Mutating a nanobody at its interface with archease

The target is the protein archease from the Terrabacteria group: MTRFDIIDHTADAGIVAYGNDLREAFANAAYGMFSLVAELNGIGEGSCHEVNVEATDQEALLVAWLNELLYLFDVERVIFHRFDIIELENNRLQAKAYGEKIDKSRHLLKTEVKAATYHSLKIEKENGFRIQVILDM

The starting binder is a nanobody (VHH): QGQLVESGGGLVQPGGSLRLSCADAGDNFSDYVMAWYRQAPGKERELVARIYPNGSKTYADFVKGRFTISRDNAKSTLYLQMNSLKPEDTAMYYCARHKVRDPRKEYWGQGTRVTVSA

Structure prediction before any mutation:
Amino acid sequence: MTRFDIIDHTADAGIVAYGNDLREAFANAAYGMFSLVAELNGIGEGSCHEVNVEATDQEALLVAWLNELLYLFDVERVIFHRFDIIELENNRLQAKAYGEKIDKSRHLLKTEVKAATYHSLKIEKENGFRIQVILDM
Amino acid sequence: QGQLVESGGGLVQPGGSLRLSCADAGDNFSDYVMAWYRQAPGKERELVARIYPNGSKTYADFVKGRFTISRDNAKSTLYLQMNSLKPEDTAMYYCARHKVRDPRKEYWGQGTRVTVSA
């Protein structure tokens, strides 16, 4: 099953993430975003960060989910590669993000992602879930 | 301009409530991610809650529904409603802000002390 695709949308770049349910789609959206940030193969799991988000709707929840992870990446200097969505309902999300501290001698950093945006944001339910999100790079 | 001024701290009994405020004298309050952090004596500073420009909120696990972060963009003021306070909530509470696109440029207030008597 394809977890995500990278897209160009006009002059923007982004991802389309897939899941059999919304939890999987949210996890794959985060994975896709960090795949733009770094090479994720071989990233360890010595760090674990809890994320608890609530929002007014699903689109706001997705944007806050992704932007909280980018905040943690930038402040805690952790490359995340696995996302365990513990709860996702009623516009609330509880998750654990796993990764390791950035080590420039072992890690390949790619593109800077500054933020997830509302631009062309889509969350679609068609025999599973499809999330499209454009990233500010 | 980056001045953040916290208020509303004080001494409270276990089980009590406090409402913290943080006034932002700067421009463009509505564009910032706002947060409350706390630091107990001898401990590292830790996130309590964060609120995004779109109204989305994040909370630390220890909050467990006891605290509510909110903002009033018209008054350029951030709030933390703290209910069911416990002795372990005793700390200096700090207001902070950053832009979504530049999280490393974080501005901090001077803090307000909360003491929950044991």
């Amino acid at each position: 099953m394809t977890r995500f695709d990278i897209i160009d949308h006009t002059a923007d770049a982004g991802i389309v993430a897939y899941g059999n349910d919304l939890r999987e789609a949210f996890a794959n959206a985060a994975y896709g975003m960090f795949s733009l940030v770094a090479e994720l193969n071989g990233i360890g799991e010595g760090s674990c960060h809890e994320v608890n988000v609530e929002a007014t709707d699903q689109e706001a929840l997705l944007v806050a989910w992704l932007n909280e992870l980018l905040y943690l990446f930038d402040v805690e200097r952790v490359i995340f590669h696995r996302f365990d969505i513990i709860e996702l309902e009623n516009n609330r999300l509880q998750a654990k993000a796993y990764g390791e501290k950035i080590d420039k001698s072992r890690h390949l950093l790619k593109t800077e992602v500054k933020a997830a945006t509302y631009h062309s944001l889509k969350i679609e339910k068609e025999n599973g879930f499809r999330i499209q999100v454009i990233l500010d790079m | 301009q980056g001045q953040l001024v916290e208020s509303g701290g004080g001494l409270v009994q276990p089980g009590g409530s406090l409402r913290l405020s943080c006034a932002d004298a700067g421009d463009n309050f509505s564009d910032y991610v706002m947060a409350w952090y706390r630091q107990a004596p001898g401990k590292e500073r830790e996130l309590v809650a964060r609120i995004y420009p779109n109204g989305s909120k994040t909370y630390a696990d220890f909050v467990k529904g006891r605290f509510t972060i909110s903002r009033d963009n018209a008054k350029s003021t951030l709030y933390l409603q703290m209910n069911s306070l416990k002795p372990e909530d005793t700390a200096m509470y700090y207001c902070a802000r950053h832009k979504v696109r530049d999280p490393r440029k974080e501005y901090w207030g001077q803090g307000t002390r909360v003491t929950v008597s044991a």

The site combines a helical surface of the target, carrying Asn67, Glu68, Tyr71 and Asp74, with an exposed strand at Asn52 to Glu54. The nanobody's CDR2 pairs with this strand and reaches onto the helix, while CDR3 covers more of the helix and extends toward target Lys114 and Asp136. Residues are numbered sequentially along each chain, not by an antibody scheme.

All structures, and every gain, loss or tie, are computed estimates rather than measurements. Each variant is made from the best design so far, the incumbent, and compared with it.

Variant 1. Mutating Asn54 to Tyr and Val100 to Ser gives a poorer predicted binder. In the incumbent, Asn54 of CDR2 hydrogen-bonds to and rests against target Tyr118, while Val100 of CDR3 touches target Asn67. The variant cannot be placed reliably, so its contacts are unknown. A ring may be too bulky at the first position, or serine too small and polar at the second.

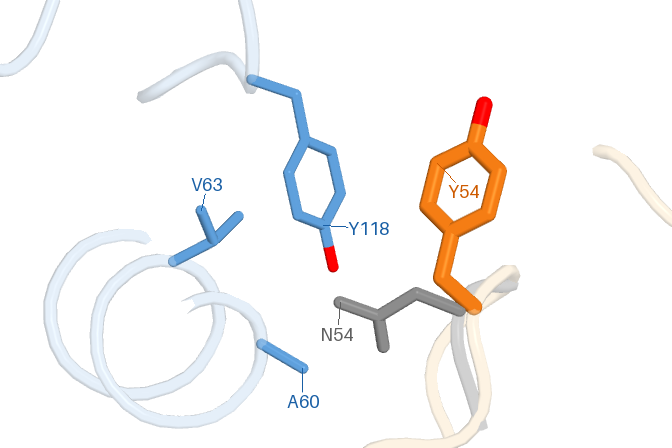
Asn54 to Tyr, overlaid on the incumbent's pose near target Ala60, Val63 and Tyr118, with the old side chain gray, the new one orange and target residues blue. Here and below, any dashes link polar atoms that lie close in one sampled model; the description keeps to bonds found in a majority of the models.

Variant 2. With Arg101 to Tyr and Pro103 to Tyr, both in CDR3, the nanobody is predicted to bind worse. Its Arg101 forms a salt bridge with target Asp136, and its Pro103 lies against target Tyr71 and Asp74. No dependable model of the new complex emerges. Tyrosine supplies neither arginine's charge nor proline's backbone restraint, and either difference could matter.

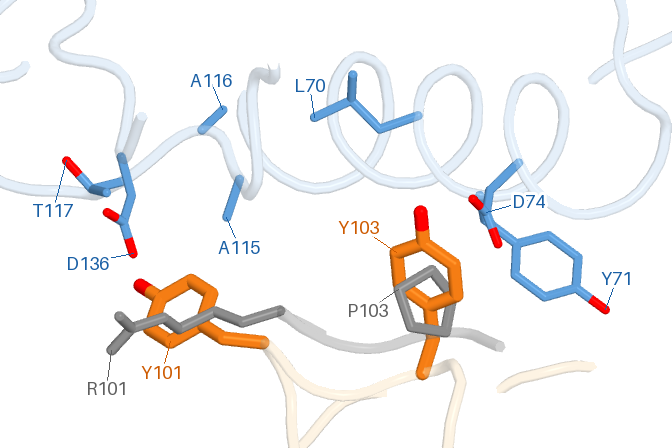
Arg101 to Tyr and Pro103 to Tyr, with target Tyr71, Asp74 and Asp136.

Variant 3. Pairing Asn54 to Leu with Ser56 to Phe in CDR2 brings a predicted loss. The original side chains are small and polar: binder Asn54 hydrogen-bonds to target Tyr118, and binder Ser56 to the backbone of target Ala60. Their hydrophobic replacements cannot make such bonds and may crowd the surface, although the variant's position is too uncertain to tell.

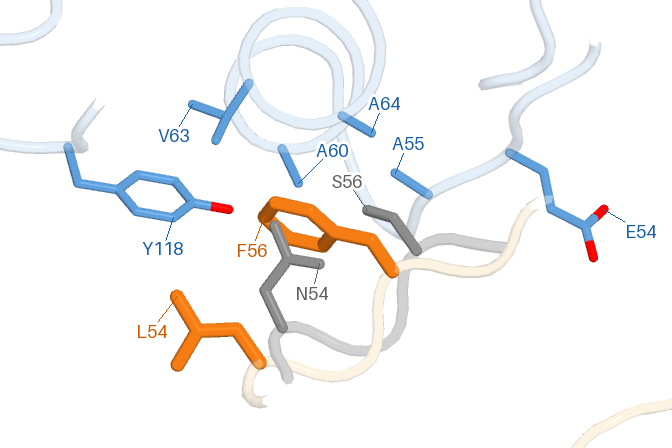
Asn54 to Leu and Ser56 to Phe, near target Ala55, Ala60 and Tyr118.

Variant 4. Arg104 to Thr, in CDR3, makes a poorer predicted binder. The arginine forms a salt bridge with target Asp74, though it also approaches the like charge of target Arg77. Losing the bridge is a plausible cost, but there is no trustworthy structure to confirm it. The starting design remains the incumbent.

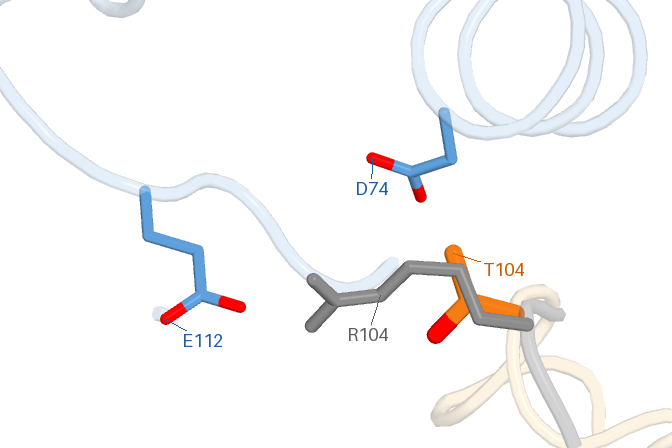
Arg104 to Thr, with target Asp74 and Glu112.

Variant 5. Combining Tyr59 to Arg with Arg104 to Thr produces a large predicted gain, and both mutations are carried forward. In CDR2, Arg59 keeps the backbone pairing with target Asn52 and leans on that residue, whereas tyrosine leaned on target Glu54. Binder Thr104 still touches target Asp74, without a salt bridge. These contacts do not explain the gain, especially as the new arginine nears target Arg92 and binder Ser56, Lys57 and Val100 all lose interactions. Since Thr104 alone is unfavorable, the mutations may depend on each other.

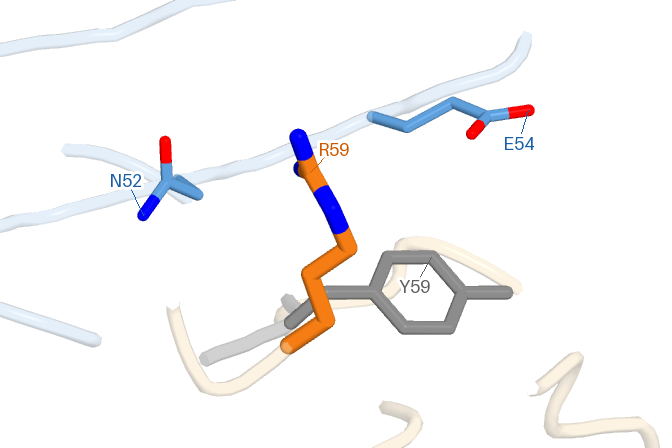
Tyr59 to Arg, beside target Asn52 and Glu54.

Variant 6. The CDR2 variant carrying Lys57 to Tyr and Thr58 to Val is predicted to bind far worse. Binder Tyr57 retains the backbone pairing with target Glu54 and adds packing and hydrogen bonding to it. Binder Val58 touches target Glu68 but lacks threonine's contact with target Val53. Binder Arg50 and Glu106 also gain hydrogen bonds to target Tyr71, so added bonds are evidently no guarantee of a better prediction.

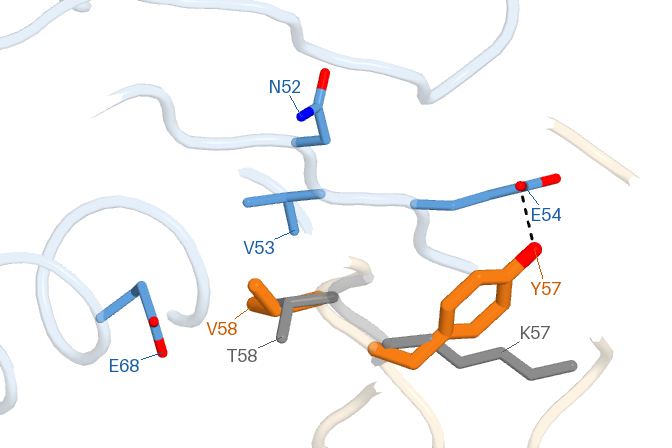
Lys57 to Tyr and Thr58 to Val, with target Asn52, Val53, Glu54 and Glu68.

Variant 7. Lys57 to Arg together with Arg59 to Leu causes a large predicted loss. In the incumbent these positions pair, backbone to backbone, with target Glu54 and Asn52 respectively. The variant has no reliable placement. Side chains can influence how well strands align even when the bonds belong to the main chain, and either mutation might disturb that alignment.

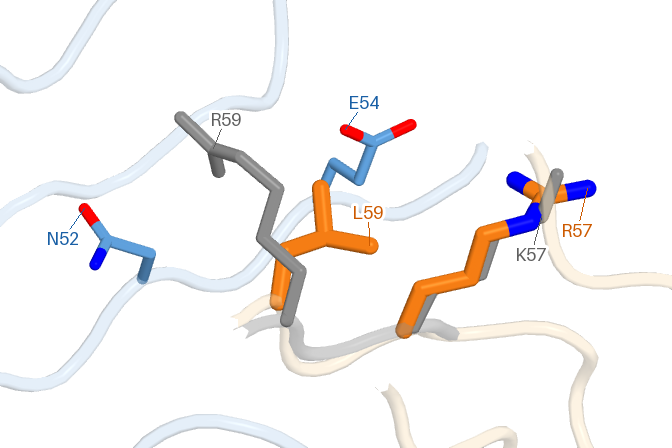
Lys57 to Arg and Arg59 to Leu, beside target Asn52 and Glu54.

Variant 8. Ser56 to Ala, in CDR2, yields a better predicted binder, which becomes the incumbent. Both side chains sit against target Ala55, and serine's hydrogen bond to the target has already gone in variant 5. With alanine, binder Asn54 gains a hydrogen bond to the backbone of target Ala60 and packing against target Tyr118, while binder Val100 again meets target Asn67. Removing a hydroxyl with no partner on the target may let the loop settle more closely.

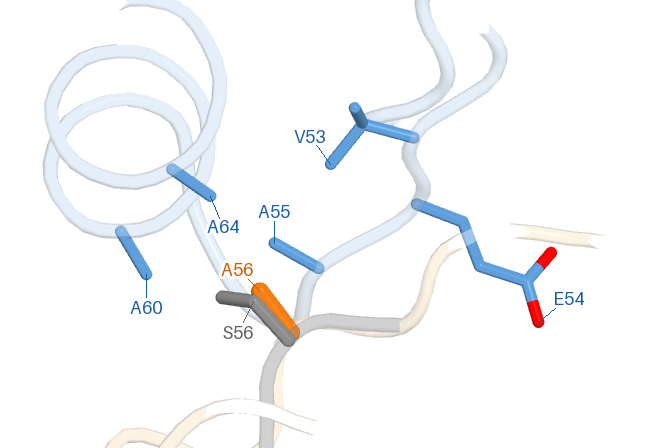
Ser56 to Ala, among target Ala55, Ala60 and Ala64.

Variant 9. Changing Arg50 to Glu gives a far poorer predicted binder. This CDR2 arginine forms a salt bridge with target Glu68 and lies against the ring of target Tyr71. The new complex cannot be modelled with confidence, but putting a carboxylate next to the target's glutamate would probably turn attraction into repulsion.

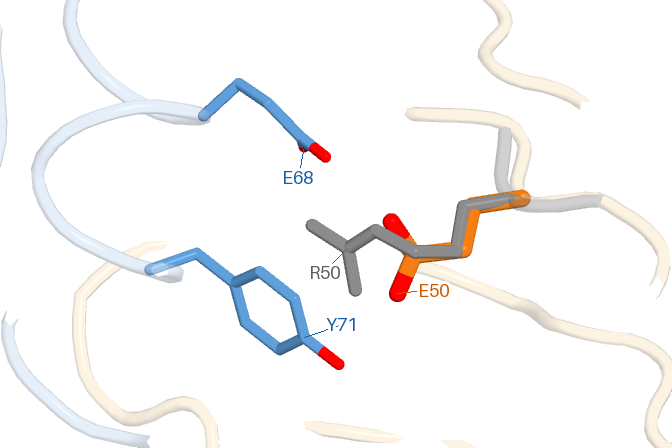
Arg50 to Glu, overlaid on the incumbent's pose with target Glu68 and Tyr71.

Variant 10. Arg101 to Leu results in a predicted loss. Leucine keeps CDR3 in contact with target Lys114 and removes the positive charge beside it, but gives up the packing and salt bridge with target Asp136. Binder Val100 also leaves target Asn67. The bridge appears to be worth more than relief from the nearby like charge.

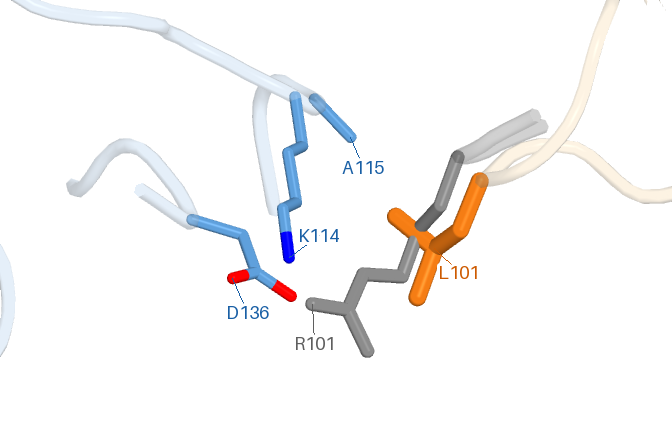
Arg101 to Leu, with target Lys114, Ala115 and Asp136.

Variant 11. After the mutation of Pro103 to Ile, the nanobody is predicted to bind far worse. Isoleucine touches target Tyr71 and Asp74 just as proline does. The differences lie elsewhere: binder Asn54 loses its bond to target Ala60, and binder Val100 its contact with target Asn67. Proline's ring may hold CDR3 in a shape that seats the wider interface, something a branched hydrophobic side chain need not reproduce.

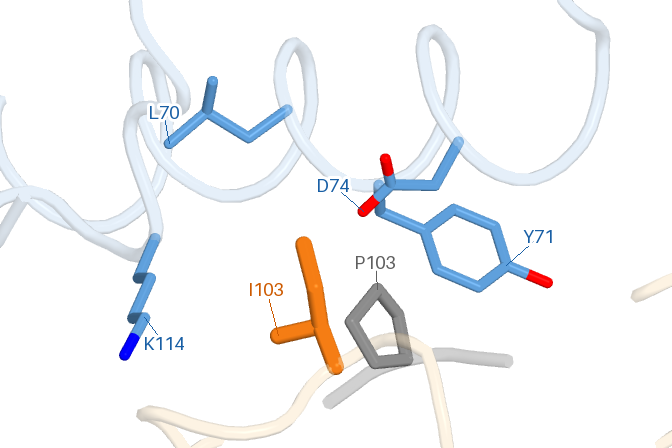
Pro103 to Ile, with target Leu70, Tyr71, Asp74 and Lys114.

Variant 12. Returning Arg59 to Tyr leaves predicted binding about the same, and the incumbent keeps arginine. The backbone bond to target Asn52 gives way to glancing contact with target Asn52 and Glu54, while binder Thr58 picks up packing against that asparagine, perhaps in compensation. Arginine is therefore dispensable in this background, a reason not to credit it alone for variant 5.

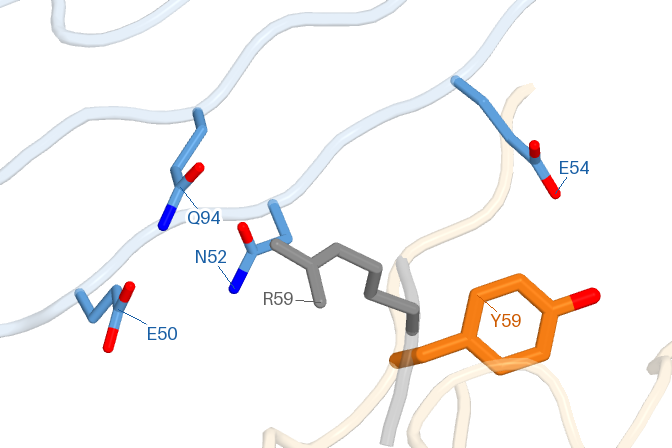
Arg59 to Tyr, near target Glu50, Asn52, Glu54 and Gln94.

Variant 13. Val100 to Tyr leads to a large predicted loss. From its place in CDR3, tyrosine preserves valine's packing against target Asn67, adds a hydrogen bond to it and reaches target Ala115. Meanwhile binder Asn54 loses its bond to the backbone of target Ala60. The local contacts do not account for the result, though accommodating the ring may shift the rest of the binder.

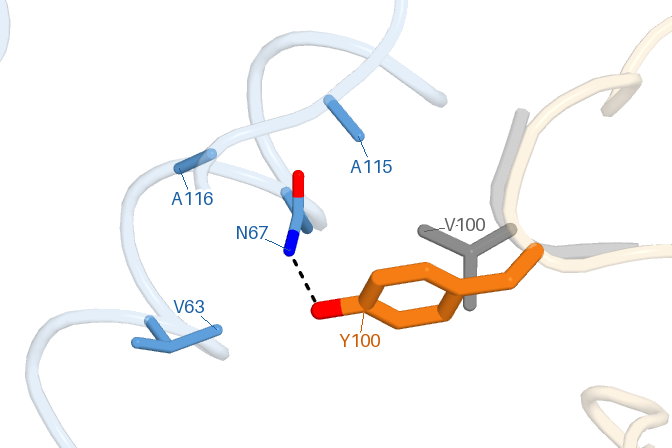
Val100 to Tyr, with target Val63, Asn67 and Ala115.

Variant 14. The Arg50 to Tyr variant is a far poorer predicted binder. An aromatic ring could in principle replace arginine's packing against target Tyr71, but it cannot form the salt bridge with target Glu68. With no credible arrangement of the complex to inspect, both the missing charge and the rigid bulk remain possible causes.

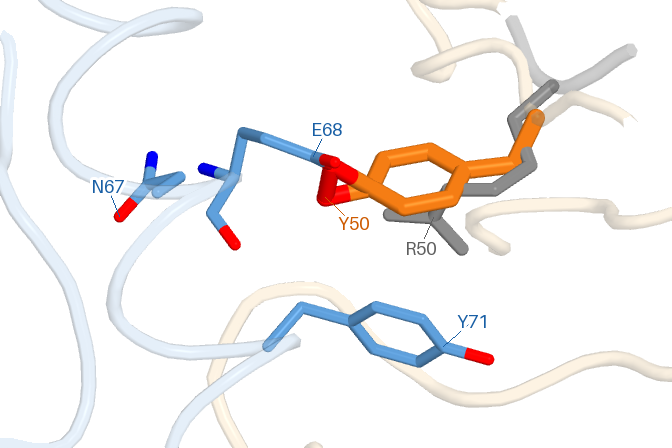
Arg50 to Tyr, beside target Asn67, Glu68 and Tyr71.

Variant 15. With Tyr52 to Val, the design is predicted to bind much worse. This CDR2 tyrosine rests on target Asn67 and hydrogen-bonds to both the backbone and the side chain of target Glu68. The variant's placement is uncertain, but valine is short and lacks a hydroxyl, so it probably forfeits this hold on the helix.

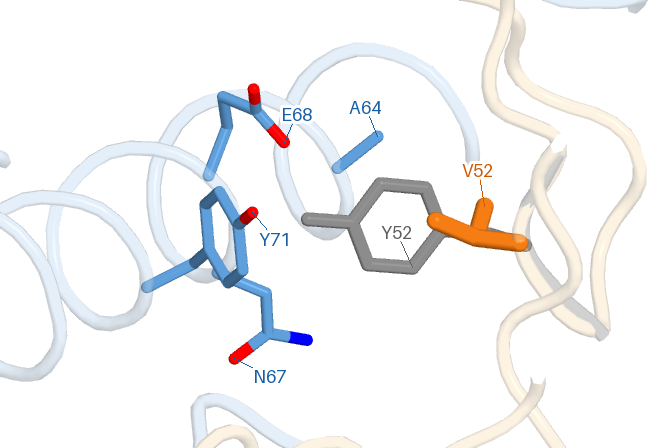
Tyr52 to Val, overlaid on the incumbent's pose with target Ala64, Asn67, Glu68 and Tyr71.

Variant 16. Thr58 to Val gives a predicted gain and joins the incumbent. The mutation exchanges a hydroxyl for a methyl group with little change in shape. Valine keeps the contact with target Glu68 and adds one with target Val53, while binder Glu106 gains a hydrogen bond to target Tyr71. A fully nonpolar side chain seems a better neighbor for the target's valine.

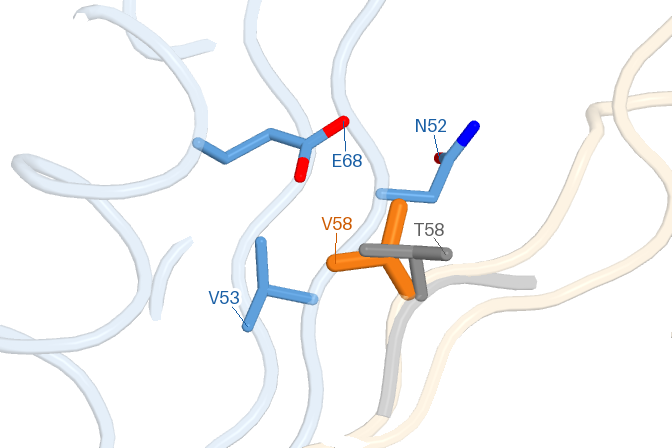
Thr58 to Val, with target Asn52, Val53 and Glu68.

Variant 17. Lys57 to Tyr makes a far poorer predicted binder. Tyrosine again adds packing and hydrogen bonding to target Glu54, and binder Arg59 now forms a salt bridge with that residue. However, binder Arg59 loses its backbone pairing with target Asn52, binder Val58 leaves target Val53, and binder Asn54 releases target Ala60. The new contacts may pull CDR2 out of alignment. Together with variant 16, this points to tyrosine as the likely liability in variant 6.

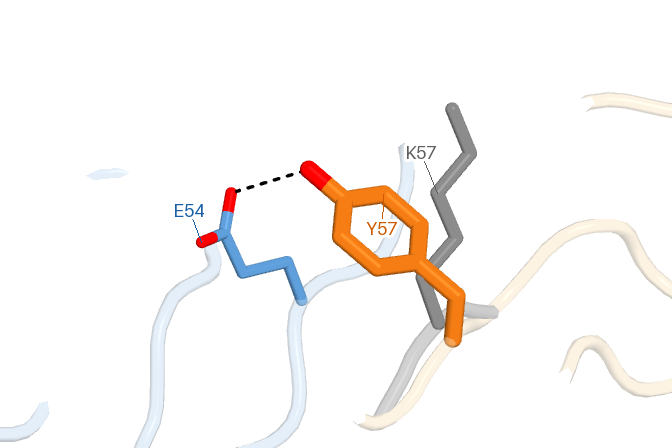
Lys57 to Tyr, beside target Glu54.

Variant 18. Mutating Arg50 to Asn brings a predicted loss. Asparagine hydrogen-bonds to target Glu68 in place of the salt bridge and does not lie against target Tyr71, which also loses its bond to binder Glu106. Retaining a polar link to the glutamate may be why the setback is milder than those of variants 9 and 14.

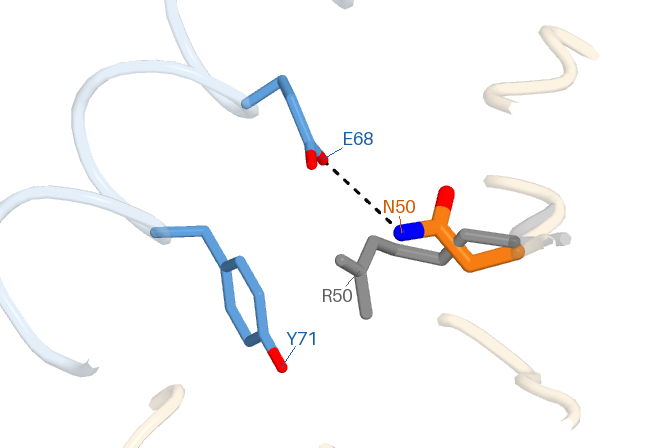
Arg50 to Asn, with target Glu68 and Tyr71.

The best design is variant 16, which carries Ser56 to Ala, Thr58 to Val, Tyr59 to Arg and Arg104 to Thr. It is predicted to bind far better than the start, and its interface is modelled with confidence. Its sequence is: QGQLVESGGGLVQPGGSLRLSCADAGDNFSDYVMAWYRQAPGKERELVARIYPNGAKVRADFVKGRFTISRDNAKSTLYLQMNSLKPEDTAMYYCARHKVRDPTKEYWGQGTRVTVSA

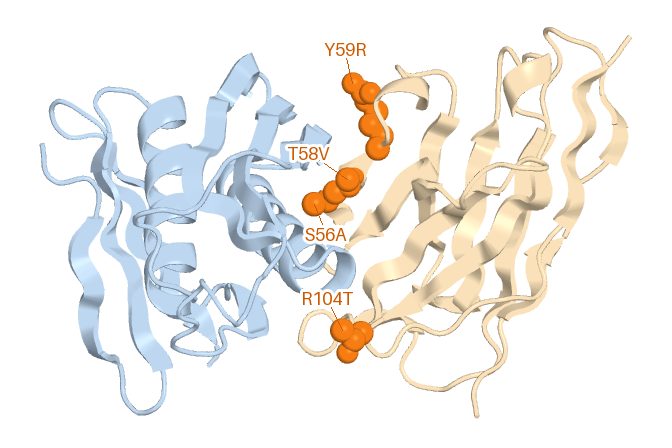
The final complex, with the target pale blue, the binder pale orange and the side chains that differ from the start as orange spheres.

The predictions favor a binder that holds the target's helix while pairing with its exposed strand. At the helix, they favor a long, positive arginine at binder position 50, meeting target Glu68 and Tyr71, and a hydrogen-bonding tyrosine at 52. In CDR3 they prefer compact valine at 100, arginine at 101 for target Asp136, and proline at 103. Binder Tyr37, His98 and Glu106 also surround target Tyr71, but no variant tests them.

Along the strand, the favored design uses the backbone of binder positions 57 and 59, with small nonpolar side chains at 56 and 58 facing target Ala55 and Val53. Binder position 59 accepts arginine or tyrosine in the later background, and threonine at 104 enters only alongside Arg59. The predictions argue against removing the positive charge at binder position 50 or 101, shortening Tyr52, replacing Pro103, or placing tyrosine at 57 or 100, where extra local contacts come with losses elsewhere in the interface.